# Fitting a nanobody to the immunity protein Imm1

The surface this nanobody covered on Imm1, an immunity protein from Streptomyces, was a set of strands bearing aromatic, aliphatic and polar side chains, flanked by a glycine-rich loop. All structures and binding effects described here were computed, not measured.

Target: MIESWVLSDATAPMSPGAVVATLRTRIGGGQCETWLTSSSGRSLAIVSNTERAMVMLLDGAGDPGEHAVDPGAEGRSGGFVLANGQSDEYPDEDTVPLAEAFRIVAHIFAAGSPPADAAWAVDRAS

Starting nanobody: QVQLVESGGGLVQAGGSLRLSCAASGYVSSIKTVGWYRQAPGKERELVAGIYWESGVTYYADSVKGRFTISRDNAKNTVYLQMNSLKPEDTAVYYCAALVLRGGLGPYWGQGTQVTVSS

Numbering runs sequentially along each chain, without an antibody scheme. Initially, the binder's Thr33 and Tyr37 hydrogen-bonded to the backbone of the target's Gly62, and its Lys32 formed a salt bridge with the target's Glu33. In CDR3, Leu99 and Leu101 lay against the strands.

## CDR3 and the margins of the site

In the first trial, with methionine in place of Arg102 and serine in place of Gly103, predicted binding was severely impaired. Both original CDR3 residues had only grazed the target near its Tyr90. The variant found no reliable placement, which those faint contacts did not explain.

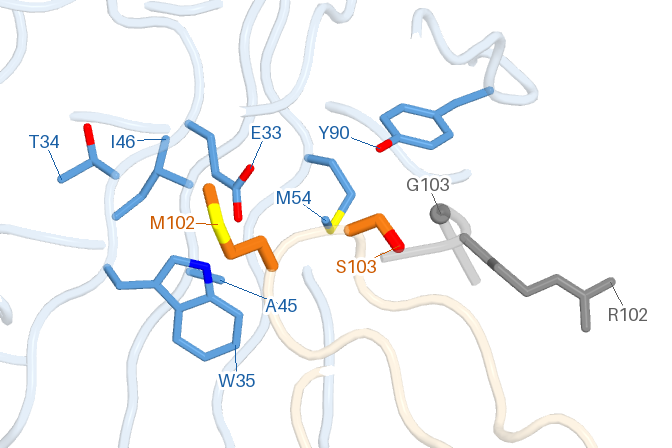
Met102 and Ser103, overlaid on the earlier pose near the target's Met54 and Tyr90, with old side chains gray, new ones orange and target residues blue. The close-ups each come from a single predicted structure, whose polar contacts are dashed; a bond that most other predictions lack is treated as absent in the text.

With alanine in place of Ser30 and serine in place of Gly50, predicted affinity fell sharply. Ser30 had brushed the target's Gln86, and Gly50 its Ala61 and Gly62. No convincing complex emerged. Position 50 may have lacked room for a side chain, but neither substitution was tested alone.

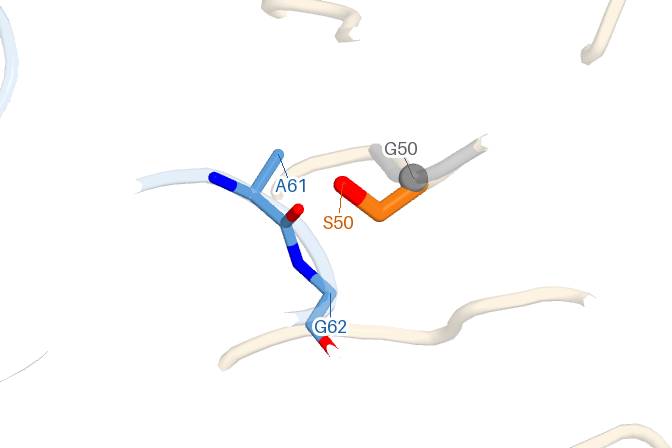
Serine in place of Gly50, overlaid on the earlier pose beside the target's Ala61 and Gly62.

Following threonine in place of Val57 and alanine in place of Gly103, the modelled complex was about equally stable. Position 57 still skimmed the target's Ala61, while Ala103 settled against its Met54, Met56 and His67. Possibly offsetting that gain, the binder's Arg102 approached the target's like-charged Arg76, and Tyr27 left the target's Gln86. The starting design remained the running best.

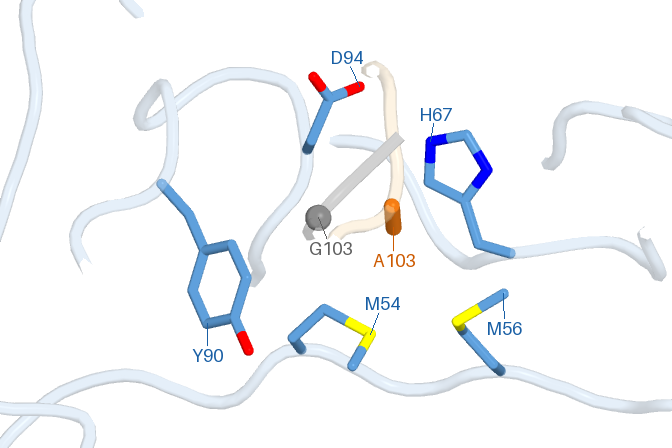
Alanine in place of Gly103, with the target's Met54, Met56 and His67.

## CDR1 and the target's Gly62 loop

Predicted binding with tryptophan in place of Thr33 deteriorated greatly. The small threonine had hydrogen-bonded to the target's Gly62 backbone. A bulky indole probably could not reproduce that geometry, and the binder no longer docked reliably.

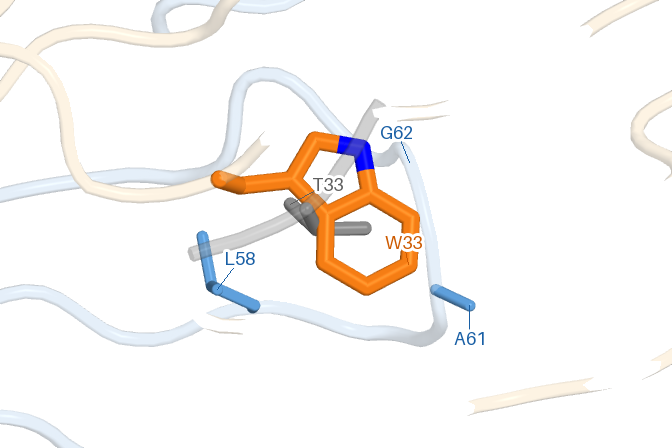
Tryptophan in place of Thr33, near the target's Leu58, Ala61 and Gly62.

With threonine in place of Val28, isoleucine in place of Thr33 and asparagine in place of Gly103, modelled binding was badly impaired, leaving no trustworthy pose. Val28 had made no lasting contact and Gly103 only faint ones. Isoleucine branches like threonine but lacks its hydroxyl, making position 33 a plausible, though unisolated, cause.

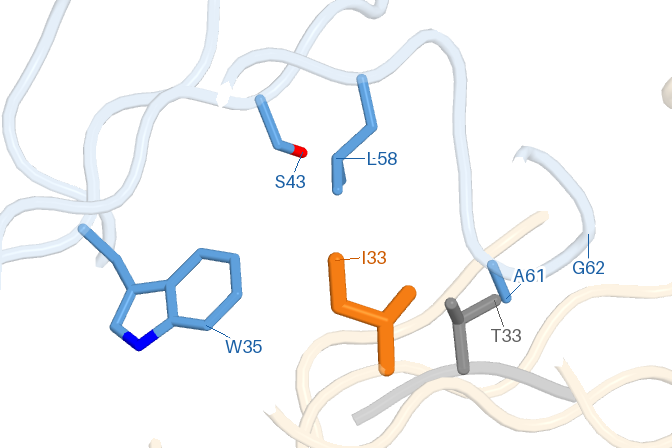
Isoleucine in place of Thr33, near the target's Leu58, Ala61 and Gly62.

The next trial put arginine in place of Tyr27, asparagine in place of Gly35 and isoleucine in place of Leu101, and predicted affinity fell steeply. Tyr27 had rested on the target's Gln86, Gly35 had skirted its Gly62, and Leu101 had nestled against its Glu33, Trp35 and Met54. Any of these changes in shape might have caused the loss of a dependable pose.

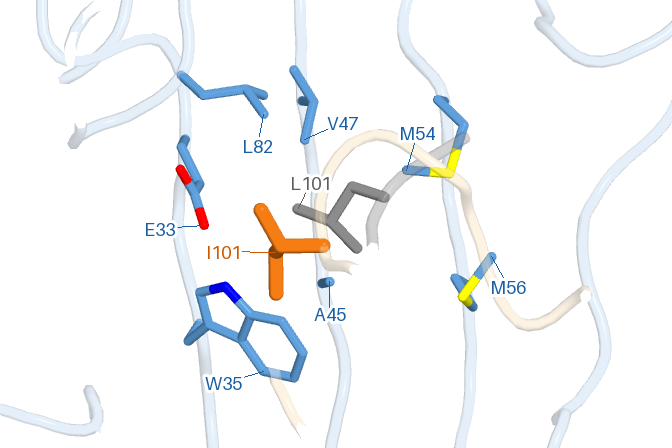
Isoleucine in place of Leu101, overlaid on the earlier pose near the target's Glu33, Trp35 and Met54.

Following leucine in place of Thr33, the predicted complex was far less stable and its arrangement uncertain. Leucine offers no side-chain hydrogen bond to the target's Gly62. Like tryptophan and isoleucine, it is larger than threonine and has no hydroxyl, suggesting that this spot needed something small and polar.

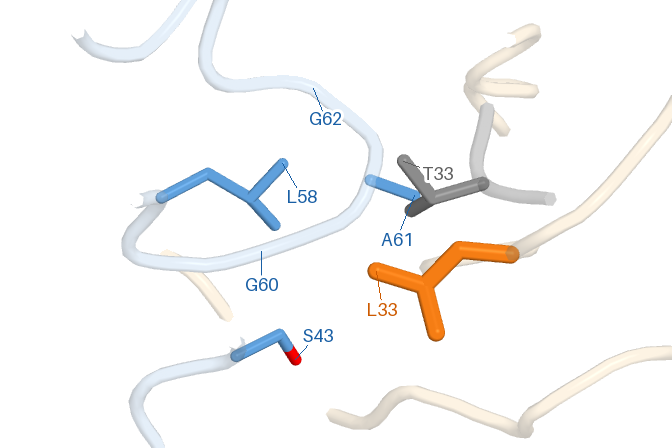
Leucine in place of Thr33, near the target's Leu58, Ala61 and Gly62.

## CDR2 beside the target's Ala61

Predicted binding with methionine in place of Tyr52 improved greatly, and this variant became the running best. Tyrosine had hydrogen-bonded to the target's Ser43 and leaned on its Gly60 and Ala61, whereas methionine kept only the Ala61 contact. Elsewhere, the binder's Ser30 gained a hydrogen bond to the target's Gln86, Thr33 drew against its Gly62, and Leu101 traded its Trp35 for Met56. A slimmer, flexible side chain may have let the whole binder seat better.

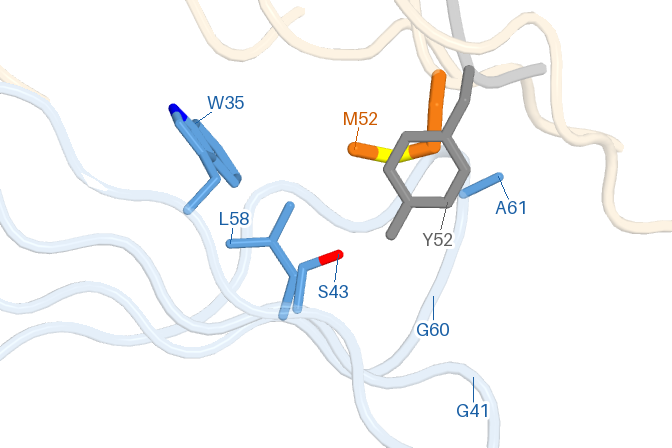
Methionine in place of Tyr52, with the target's Trp35, Ser43, Leu58 and Ala61.

## CDR3 along the target's Tyr90 strand

With leucine in place of Gly103, serine in place of Gly104 and alanine in place of Pro107, predicted binding was impaired. Position 103 kept a backbone hydrogen bond to the target's Arg76 and added another to its Asp88, while position 104 stayed peripheral. However, Ala107 lost proline's contacts with the target's Pro64 and Asp123, and Leu101 lost its backbone bond to the target's Gln86. Those losses may have outweighed the gains.

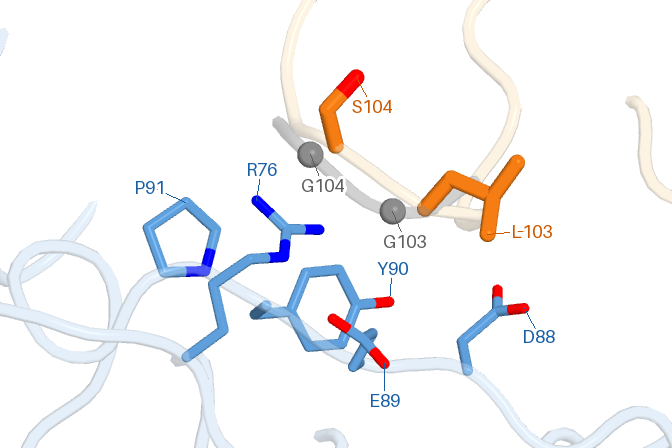
Leu103 and Ser104 in place of glycines, near the target's Arg76, Asp88 and Tyr90.

With alanine in place of Gly35 and glycine in place of Arg102, modelled affinity fell a long way. Ala35 pressed against the target's Gly62, and Gly102 replaced arginine's salt bridge to the target's Asp88 with a backbone hydrogen bond. The binder's Leu101 and Gly103 lost their backbone bonds to the target's Gln86 and Arg76. Crowding at position 35 or a floppier CDR3 could have been responsible.

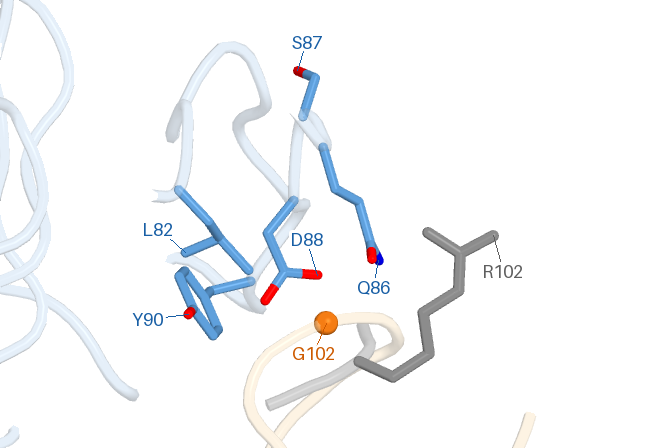
Glycine in place of Arg102, near the target's Gln86, Asp88 and Tyr90.

Following serine in place of Thr58 and asparagine in place of Arg102, the predicted complex was more stable, and both substitutions entered the running best. The contacts did not explain why. Position 58 still only brushed the target's Ala61, Asn102 gave up the salt bridge for glancing contacts, and the binder's Tyr37 left the target's Pro64. The salt bridge was apparently dispensable.

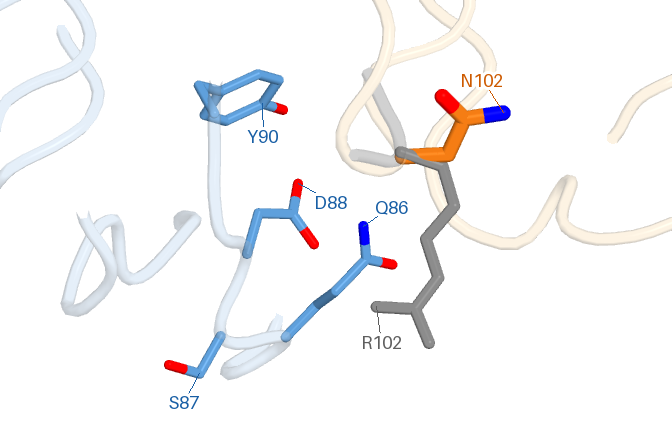
Asparagine in place of Arg102, near the target's Gln86, Asp88 and Tyr90.

Predicted binding with threonine in place of Ser58, asparagine in place of Gly103 and phenylalanine in place of Pro107 improved, and all three were carried forward. The restored Thr58 remained marginal. Where glycine had hovered, Asn103 lay against the target's Asp88, bonding to it through its own backbone and to the backbone of the target's Glu89 through its side chain. An amide suits such exposed strand backbone. Phe107 kept contact with the target's Pro64 but not Asp123, while the binder's Met52 reached the target's Leu58 and Leu101 shifted onto its Met54 and Tyr90. No substitution could be credited individually.

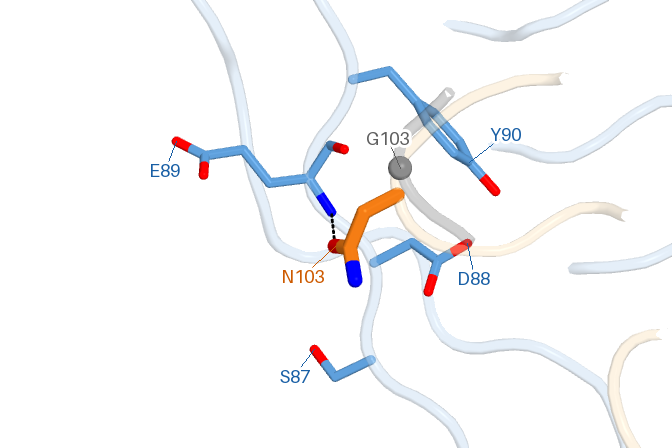
Asparagine in place of Gly103, beside the target's Asp88, Glu89 and Tyr90.

## CDR1 and CDR3 around the target's Gln86

With threonine in place of Ser29, predicted binding was preserved, and the running best kept its serine. This CDR1 position bonded to the target's Asn84 through its backbone both before and after, so an extra methyl probably mattered little.

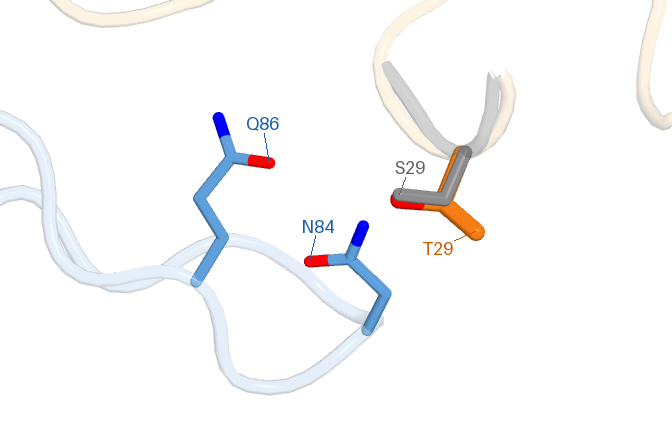
Threonine in place of Ser29, near the target's Asn84 and Gln86.

With asparagine in place of Leu101, glycine in place of Asn102 and aspartate in place of Asn103, computed affinity fell drastically, and no credible pose remained. Leu101 had sat among the target's Met54, Leu82 and Tyr90, greasy surroundings ill suited to an amide. Asn102 had contributed little contact, but aspartate at 103 cannot donate asparagine's side-chain hydrogen bond and might repel the target's Asp88. These effects were not separated.

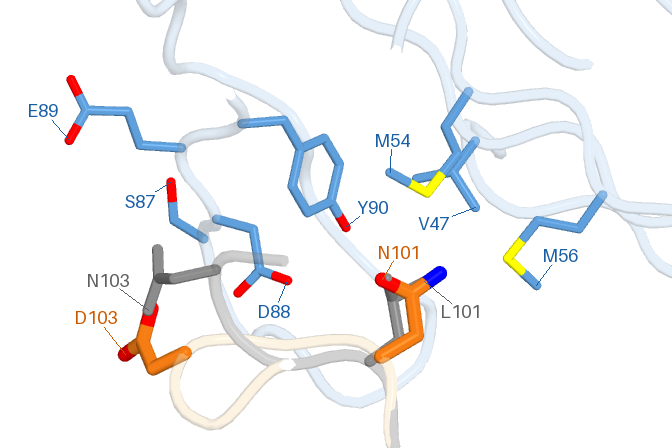
Asn101 and Asp103, overlaid on the earlier pose near the target's Met54, Asp88, Glu89 and Tyr90.

Following phenylalanine in place of Ser29, the modelled complex was about as stable as before, and the running best stood. The backbone bond to the target's Asn84 persisted and the ring added no contact. As with threonine, the side chain seemed incidental.

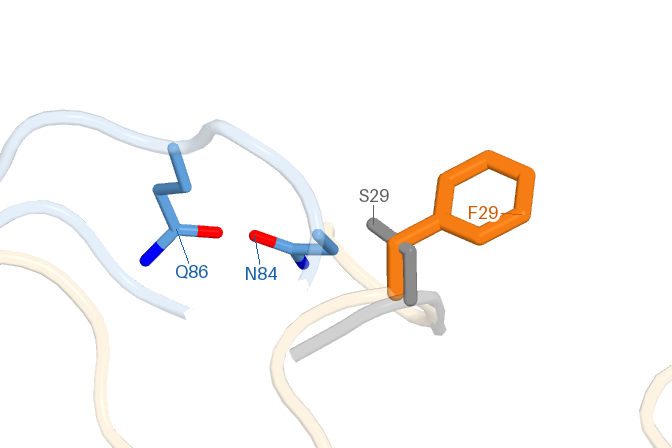
Phenylalanine in place of Ser29, near the target's Asn84 and Gln86.

## The whole interface

The best design carried Met52, Asn102, Asn103 and Phe107. It was predicted to bind far better than the starting nanobody, with a confidently modelled interface.

Final nanobody: QVQLVESGGGLVQAGGSLRLSCAASGYVSSIKTVGWYRQAPGKERELVAGIMWESGVTYYADSVKGRFTISRDNAKNTVYLQMNSLKPEDTAVYYCAALVLNNGLGFYWGQGTQVTVSS

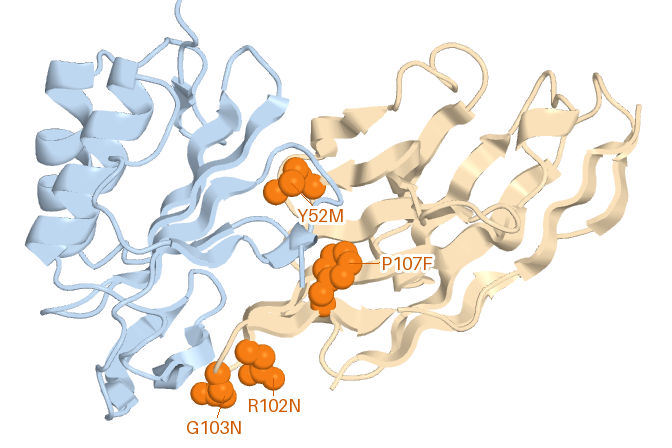
The final complex, with the target pale blue, the binder pale orange and side chains that differ from the start as orange spheres.

Against Imm1, the predictions favor a small hydroxyl-bearing residue at binder position 33, joining Tyr37 in bonding to the target's Gly62 backbone, and flexible methionine over tyrosine at 52. They favor designs with leucines at 99, 101 and 105 covering the target's hydrophobic Met54, Met56, Leu58, Leu82 and Tyr90, and with Lys32 facing its Glu33. On evidence from combined substitutions, they also favor neutral amides at 102 and 103 beside the target's acidic strand, and a ring at 107 against its Pro64. Position 29 appears tolerant.

The clearest thing to avoid is a larger hydrophobic residue at 33. More tentatively, the predictions favor keeping the glycines at 35 and 50, and avoiding a polar residue at 101, glycine at 102 and a negative charge at 103.